Minibinder variants against the molybdopterin synthase catalytic subunit

The starting design is a 64-residue minibinder that lays two helices across a patch of strands, loops and helices on its target, the metazoan molybdopterin synthase catalytic subunit. All structures and binding effects described here are computational predictions, with no experimental measurements behind them.

Target sequence: MAQVTNDADIIEICHEPLDIAKLSSLVSTPSAGAISTFTGITRDNFEGKKVLRLEYDAYIPMAMSELKTICATIRNKWAVKKIAIFHRIGLVPVEEASVIIAISSAHRADSLAAVQFCIDTLKAKVPIWKKEIYEDGSTWKENRECSWSQSK

Starting design: SEKEKILIKEMKELIEFFGRFFARIEEMRKEATSKRSLAYVDRAEKQLLRWLRKAIRFLKELAQ

This is the structural model for those sequences.
């Protein structure tokens, strides 16, 4: 498991189930009037096939470095207070979250924009690989798309 | 030395991660049956190579 925390940026890559209430609490602060979040969850269907679960793996040293860079870029672009980015790796069942982002700001426009930039950039640049596991035992060959390749 | 221990550890992690994913790319290539699915495998391989090049640069900077 990997975790990098400073006063305002909280980044974790872990095997544990993710908890939106925990992240909301981590980014709450008296000067923030808004918290914006994104939760990426596993759905049970893709292109007519039933998805049993997702499996995630990550090159942790670089993934942490890229996530830190995302936080720095966000702070250069928007007036945000606290940023939390948690990504789960290993097996993620249907309906469970693989990623939760929470960002607080004085007013909603900054945190809404920052959250969208965060998830889009995470999917484009962070070395986290997703494998879809289907009910019939197949992994992707009839669903030819990987979620990180579709981040745009 | 401490720097050497860190570099060896990071090198091992790099080899293990990218080794697994190049093996996965080959598995996907064997299962691909259409021009579209082969193109997807090629894009995935290109992205993995981009990550590998960045990871190598990351290790070089660590070794300075």
């Amino acid at each position: 498991m990997a975790q990098v925390t400073n006063d305002a940026d909280i980044i974790e890559i872990c095997h544990e189930p993710l908890d939106i209430a925990k992240l909301s609490s981590l980014v709450s602060t008296p000067s923030a009037g808004a918290i914006s979040t994104f939760t990426g969850i596993t759905r049970d269907n893709f292109e007519g096939k039933k998805v049993l679960r997702l499996e995630y793996d990550a090159y942790i040293p670089m993934a942490m470095s890229e996530l830190k860079t995302i936080c720095a870029t966000i702070r250069n672009k928007w007036a945000v207070k606290k940023i939390a980015i948690f990504h789960r790796i290993g097996l993620v069942p249907v309906e469970e979250a693989s990623v939760i982002i929470a960002i607080s700001s004085a007013h909603r426009a900054d945190s809404l924009a920052a959250v969208q930039f965060c998830i889009d950039t995470l999917k484009a640049k962070v070395p986290i690989w997703k494998k879809e596991i289907y009910e019939d035992g197949s992994t992707w060959k009839e669903n030819r798309e990987c979620s990180w390749s579709q981040s745009k | 030395s401490e720097k050497e221990k860190i570099l060896i550890k990071e090198m091992k992690e790099l080899i293990e991660f990218f080794g697994r994913f190049f093996a996965r790319i080959e598995e996907m290539r064997k299962e691909a049956t259409s021009k579209r699915s082969l193109a997807y495998v090629d894009r995935a391989e290109k992205q993995l190579l981009r990550w590998l090049r960045k990871a190598i640069r990351f290790l070089k900077e660590l070794a300075q």

On the binder's first helix, Leu14, Phe17 and Phe18 gather around target Tyr59, Arg20 pairs with target Asp57, and Phe21, Arg24 and Ile25 lie against target Trp129. The second helix runs from Tyr40, on target Trp140, past Trp51, beside target Val126 and Pro127, to Phe58, on target Pro61. Each design below mutates the template, meaning the best binder so far, and is compared with it. The starting design is the first template.

With Ala44 to Lys, the binder is predicted to hold the target about as well as the template does. This second-helix position trades contact with target Trp148 for contact with target Trp129, and binder Gln47 also leaves Trp148. The changes seem to cancel, and the mutation is not kept.

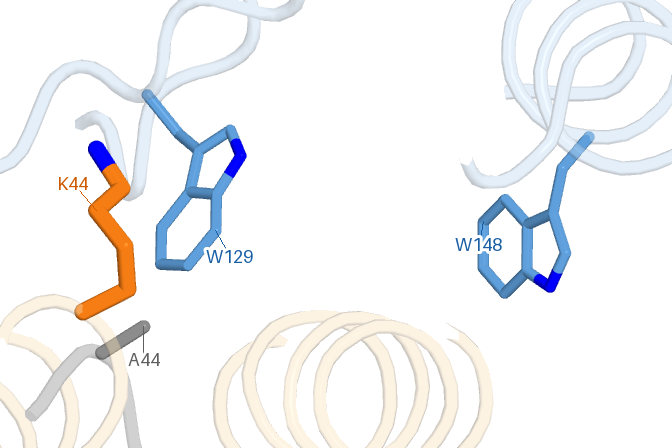
Ala44 to Lys near target Trp129 and Trp148, with the old side chain in gray, the new one in orange and target residues in blue. These views use one predicted model apiece and draw its polar contacts as dashes; the text counts only contacts that most of the models share.

For Arg20 to Ile, Arg24 to Asn and Glu31 to Val together, the computed verdict is a loss. In the template, Arg20 forms a salt bridge with target Asp57, Arg24 rests on target Trp129 and Lys131, and Glu31 only grazes target Thr139. The variant cannot be placed reliably. Losing the salt bridge is a plausible cost, but the mutations are not separated.

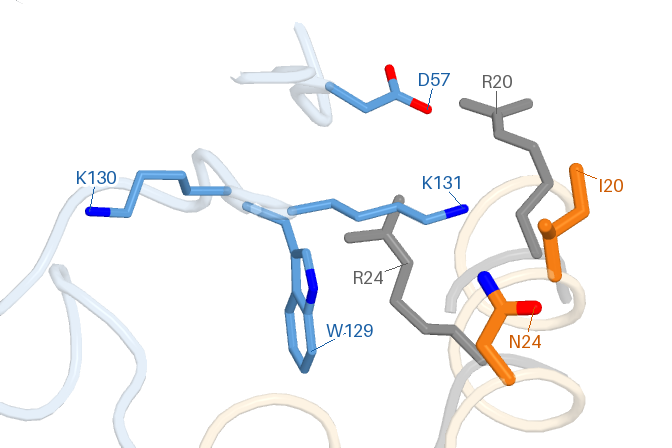
Arg24 to Asn and Arg20 to Ile, overlaid on the template's pose, with target Asp57, Trp129, Lys130 and Lys131.

With Arg36 to Leu and Trp51 to His, predicted affinity decreases. Leucine removes a positive charge close to target Arg144, which in principle should help. Histidine, however, replaces a large ring that touches target Met62, Val126, Pro127, Trp129 and Trp148 and hydrogen bonds to the backbone of target Lys125. That looks the likelier cause, though there is no dependable pose to confirm it.

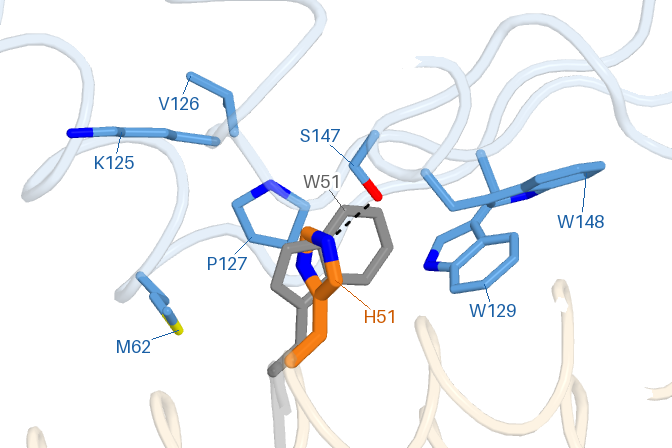
Trp51 to His among target residues including Met62, Lys125, Pro127 and Trp129.

Introduced into the template, Phe21 to Glu produces a loss in modelled binding. The phenylalanine lies against target Asp57 and Trp129, while the glutamate's placement is uncertain. A carboxylate here would probably be partly shielded from water and repelled by the aspartate.

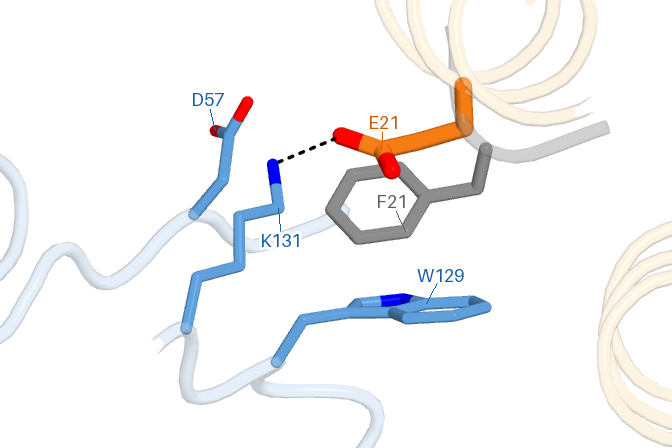
Phe21 to Glu beside target Asp57, Trp129 and Lys131.

Glu10 to Val with Arg24 to Val is expected to weaken the complex. The original side chains reach target Pro61 and target Trp129 and Lys131, respectively. Valine is short and favors helices less than either, so both reach and helix stability may suffer, but the model gives no trustworthy new contacts.

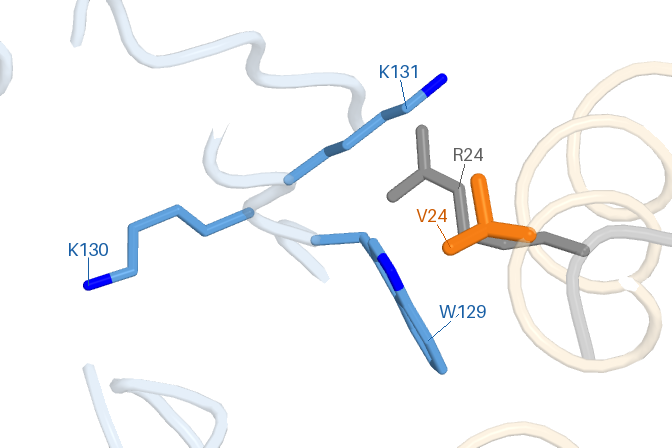
Arg24 to Val, overlaid on the template's pose, with target Trp129, Lys130 and Lys131.

The Tyr40 to Asp variant's predicted grip is looser than before. Tyrosine offers a broad surface to target Trp140 and Ser149, which a short, charged side chain is unlikely to replace. No clear binding arrangement emerges for the variant.

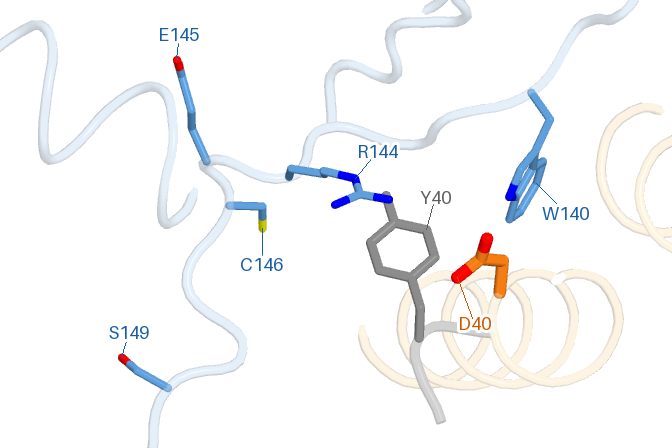
Tyr40 to Asp with target Trp140, Arg144, Glu145, Cys146 and Ser149.

Carrying Phe17 to Met, Glu31 to Asp and Tyr40 to Leu, the binder is predicted to hold the target more loosely. Both aromatic rings had partners, Phe17 along target Asp57, Ala58 and Tyr59, and Tyr40 on target Trp140. Their removal seems more important than shortening the peripheral Glu31, although the pose is unresolved and the blame cannot be divided.

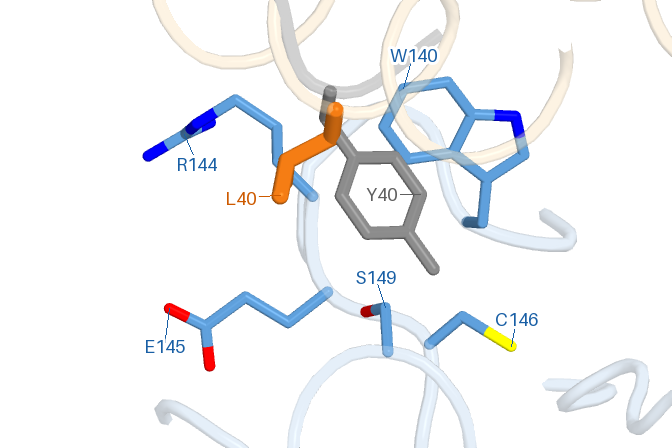
Tyr40 to Leu, overlaid on the template's pose, near target Trp140, Arg144 and Ser149.

For Glu10 to Tyr with Arg24 to Asn, the computed verdict is a large gain. Tyr10 keeps the glutamate's contact with target Pro61 and adds a backbone hydrogen bond with target Tyr59. Asn24 hydrogen bonds to target Trp129, where arginine simply lay against it. Binder Glu13 now meets target Tyr59, and binder Phe17 reaches target Trp129.

The first helix thus appears better secured at both ends of its contact strip. Neither mutation can be credited alone, and Asn24 also features in an earlier combination that ranks worse. Both are carried into the new template.

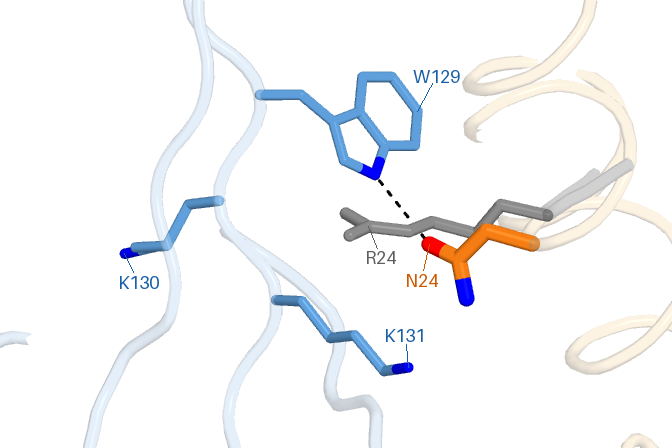
Arg24 to Asn beside target Trp129, Lys130 and Lys131.

With Phe21 to Ala, predicted affinity increases greatly. Alanine gives up target Asp57 but still touches target Trp129. Elsewhere on the binder, Phe17 gains target Pro127, Asn24 gains target Lys131, and Trp51 hydrogen bonds to the backbone of target Ala124, while Phe18 leaves target Tyr59. A small side chain apparently lets its neighbors settle more favorably, which suggests that glutamate's problem here is not the missing ring. This design becomes the template.

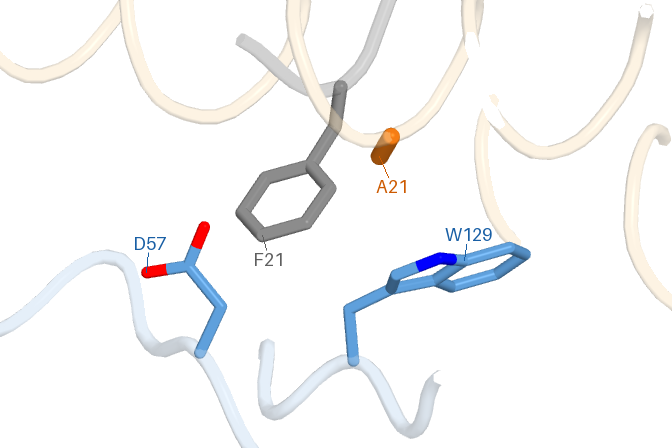
Phe21 to Ala beside target Asp57 and Trp129.

Introduced together, Arg36 to Leu, Gln47 to Phe and Trp51 to Gln produce a large loss in predicted binding. Leu36 removes a like-charge approach to target Lys152 but finds no lasting partner, and Phe47 picks up target Trp148. Gln51 only skims the surface, whereas tryptophan lines target Lys125 through Ile128 and bonds to the backbone of target Ala124. Binder Asn24 also loses its hydrogen bond. The contacts point to position 51 as the main cost.

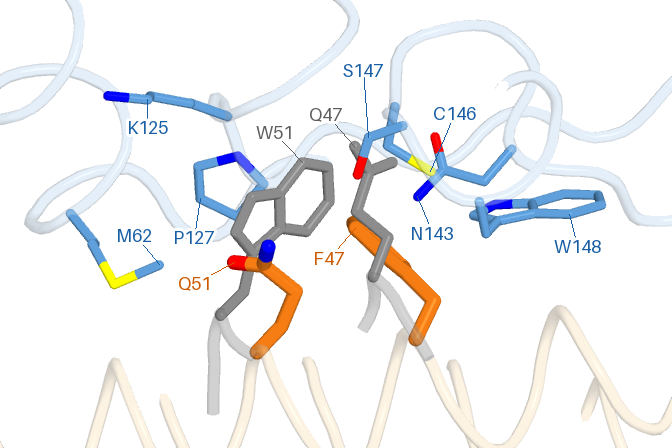
Trp51 to Gln and Gln47 to Phe, with target residues including Met62, Lys125, Pro127 and Trp148.

Trp51 to His on its own is expected to weaken the complex severely. Histidine touches target Pro127 and Trp129 but lacks the backbone hydrogen bond, and the binder shifts. Its Ala21 contact and Asn24 hydrogen bond with target Trp129 disappear, as does the contact of Phe17 with target Pro127. This isolates the tryptophan's importance and suggests that its larger ring helps position the whole binder.

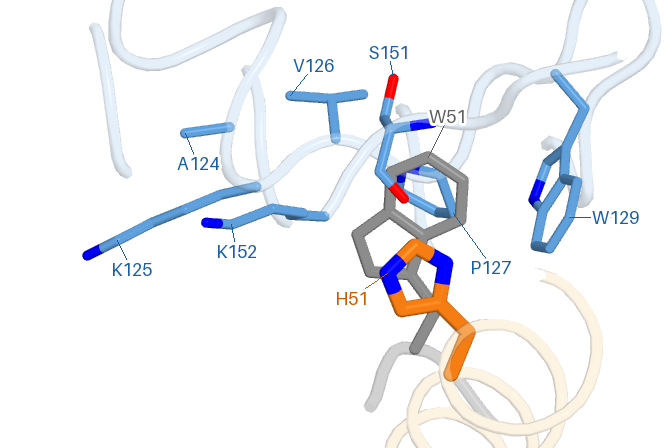
Trp51 to His near target Ala124 through Pro127 and Trp129.

The Phe58 to Leu variant's modelled grip is far looser than before. Near the end of the second helix, phenylalanine spans target Pro61, Met62 and Ser65. With leucine the binder has no convincing placement, so hydrophobicity alone seems insufficient without the ring's reach and flat face.

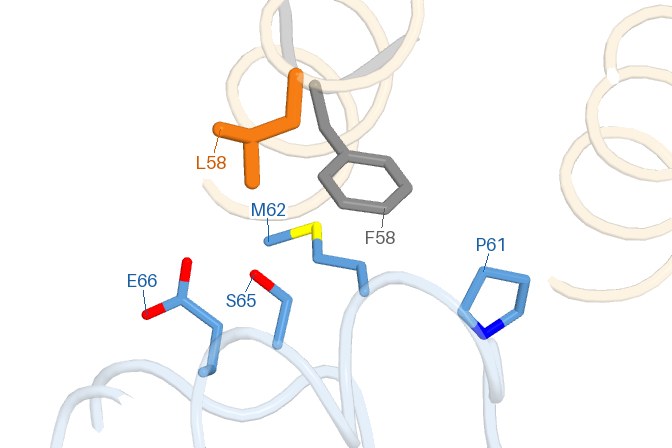
Phe58 to Leu, overlaid on the template's pose, with target Pro61, Met62, Ser65 and Glu66.

With Arg20 to Lys, the binder is predicted to bind much like the template. Lysine preserves the salt bridge to target Asp57, suggesting that either positive side chain will serve. Binder Ser37 gains target Trp140 while Phe58 loses target Met62. The template keeps arginine.

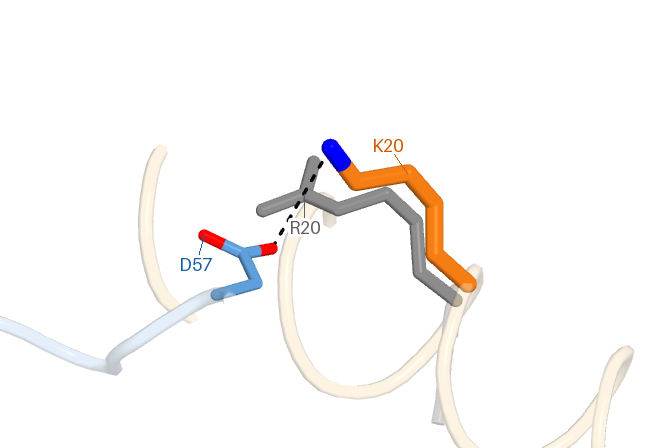
Arg20 to Lys opposite target Asp57.

For Phe17 to Leu with Ala21 to Ser, the computed verdict is a large loss. Phe17 links target Asp57, Ala58 and Tyr59 with target Pro127 and Trp129, and Ala21 adjoins that same tryptophan. Leucine may not span this gap, and serine puts a hydroxyl at a nonpolar contact. Without a credible pose, either or both could be responsible.

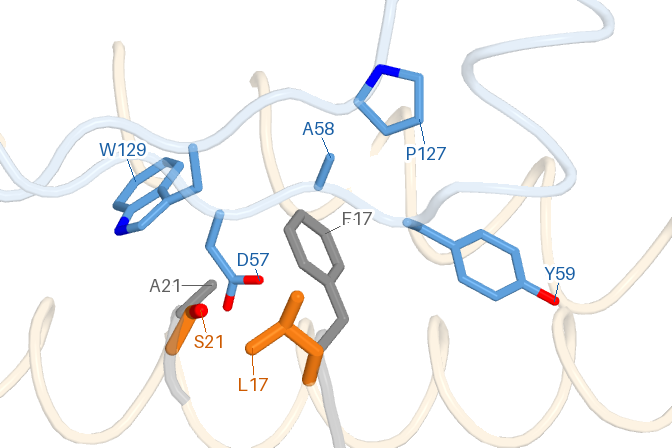
Phe17 to Leu and Ala21 to Ser, overlaid on the template's pose, with target Asp57, Ala58, Tyr59, Pro127 and Trp129.

The Ala44 to Thr variant's predicted affinity decreases. Alanine hardly reaches target Trp129, whereas threonine contacts both it and target Trp148. However, binder Phe17 leaves target Pro127, Asn24 leaves target Lys131, and Trp51 loses its bond to target Ala124. Branching close to the backbone may nudge the binder out of place, so that added local packing costs more elsewhere.

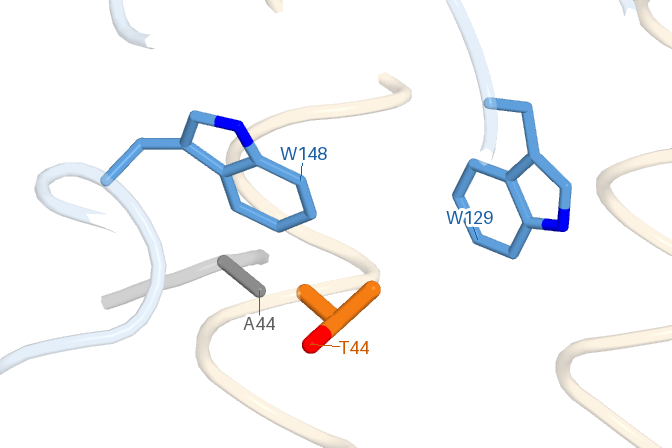
Ala44 to Thr with target Trp129 and Trp148.

Introduced into the template, Thr33 to Asp, Ala44 to Lys and Lys54 to Ala produce a gain in predicted binding. In the binder's loop, Asp33 drops threonine's contact with target Glu142. Lys44 lies along target Trp129 and hydrogen bonds to the backbone of target Lys130. Ala54 stays on target Met62 but gives up a salt bridge to target Glu66. Binder Tyr40 gains a hydrogen bond to target Glu132 and Arg36 settles against target Glu47, while Glu31 leaves target Trp140.

The long, unbranched Lys44 is a tempting explanation, but it is neutral in the starting design and is not isolated here. All three mutations pass into the new template.

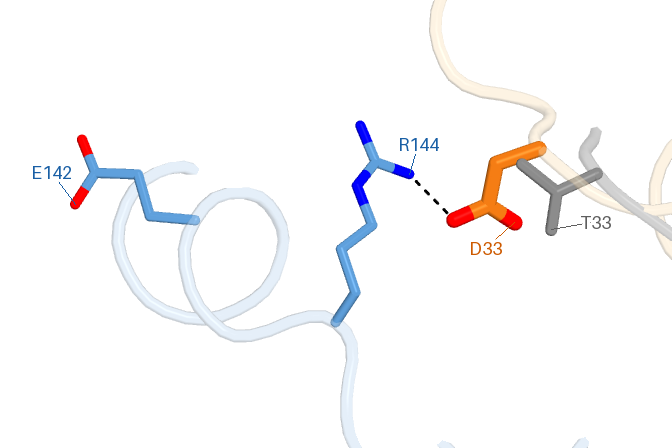
Thr33 to Asp near target Glu142 and Arg144.

Tyr40 to Lys with Phe58 to Val is expected to weaken the complex. In this template Tyr40 rests on target Phe46 and hydrogen bonds to target Glu132, while lysine only brushes the glutamate despite its opposite charge. Val58 fails to maintain the ring's contacts with target Pro61, Met62 and Ser65, and binder Arg36 loses its salt bridge to target Glu47. Both ends of the second helix appear less well held.

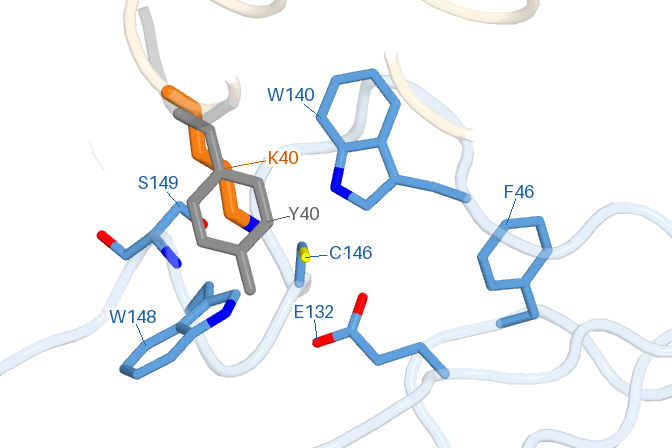
Tyr40 to Lys with target residues including Phe46, Glu132 and Trp140.

With Asn24 to Ser, Arg36 to Leu and Tyr40 to Glu, the predicted grip is looser than before. Ser24 touches target Trp129 without asparagine's hydrogen bond. Leu36 cannot pair with target Glu47, and Glu40 brings a negative charge near that same residue in place of the tyrosine's packing. Binder Lys44 also loses its bond to the target backbone. Any of these may contribute.

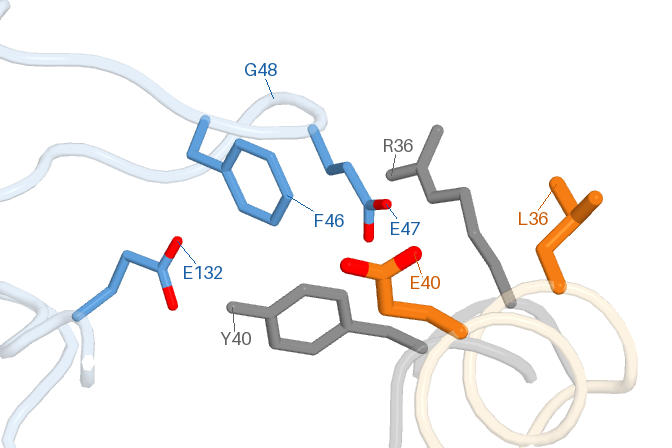
Tyr40 to Glu and Arg36 to Leu, with target Phe46, Glu47, Gly48 and Glu132.

With Glu31 to Ser, the binder is predicted to bind about as tightly as the template. Neither side chain engages the target consistently, which fits the result, and the loss of packing between binder Arg36 and target Glu47 has no evident cost. The template is unchanged.

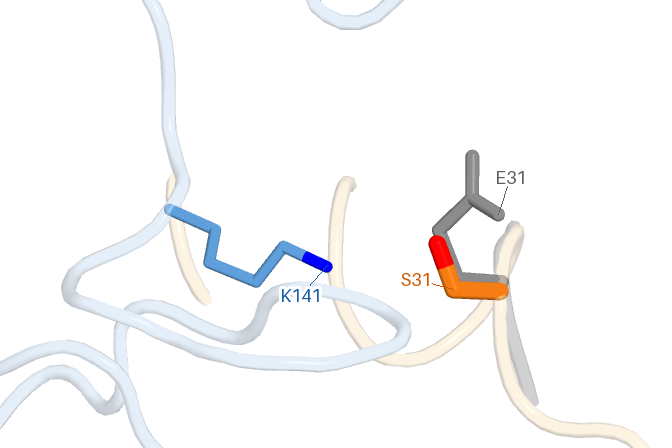
Glu31 to Ser near target Lys141.

The best design overall is this template, which carries Glu10 to Tyr, Phe21 to Ala, Arg24 to Asn, Thr33 to Asp, Ala44 to Lys and Lys54 to Ala. It is predicted to bind far better than the starting design, and its interface is modelled with confidence.

Final design: SEKEKILIKYMKELIEFFGRAFANIEEMRKEADSKRSLAYVDRKEKQLLRWLRAAIRFLKELAQ

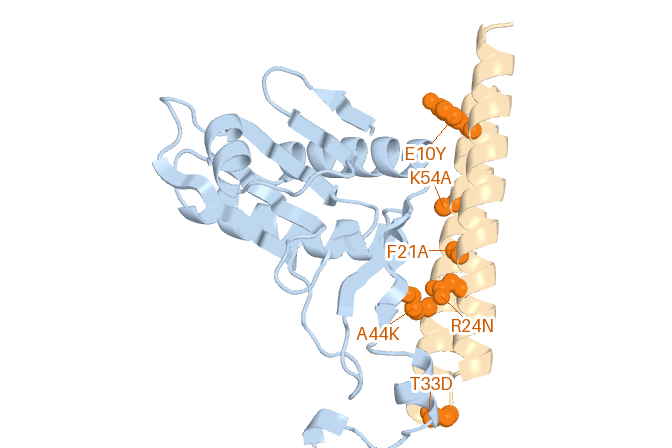
The whole final complex, with the target in pale blue, the binder in pale orange and side chains that differ from the start as orange spheres.

The predictions favor a binder that surrounds target Trp129 and covers the neighboring surface from Tyr59 to Met62 with well-placed aromatic rings. Binder Trp51, which combines broad packing with a hydrogen bond to the target backbone, and Phe58 have the clearest support from single mutations. Phe17 and Tyr40 also appear to need their rings, though that evidence comes mostly from combined mutations. Binder position 21 does best small and nonpolar, as alanine.

Around this core, the predictions favor arginine or lysine at binder position 20 opposite target Asp57, and the hydrogen-bonding combination of Tyr10 and Asn24. Lys44, reaching the target backbone, is favored in company with Asp33 and Ala54, and Arg36 complements target Glu47. Binder position 31 tolerates serine. The changes to avoid are smaller replacements for the aromatic anchors, a bulky ring at 21, acidic side chains at 21 or 40, and threonine at 44, where extra local contact comes with a poorer predicted fit overall.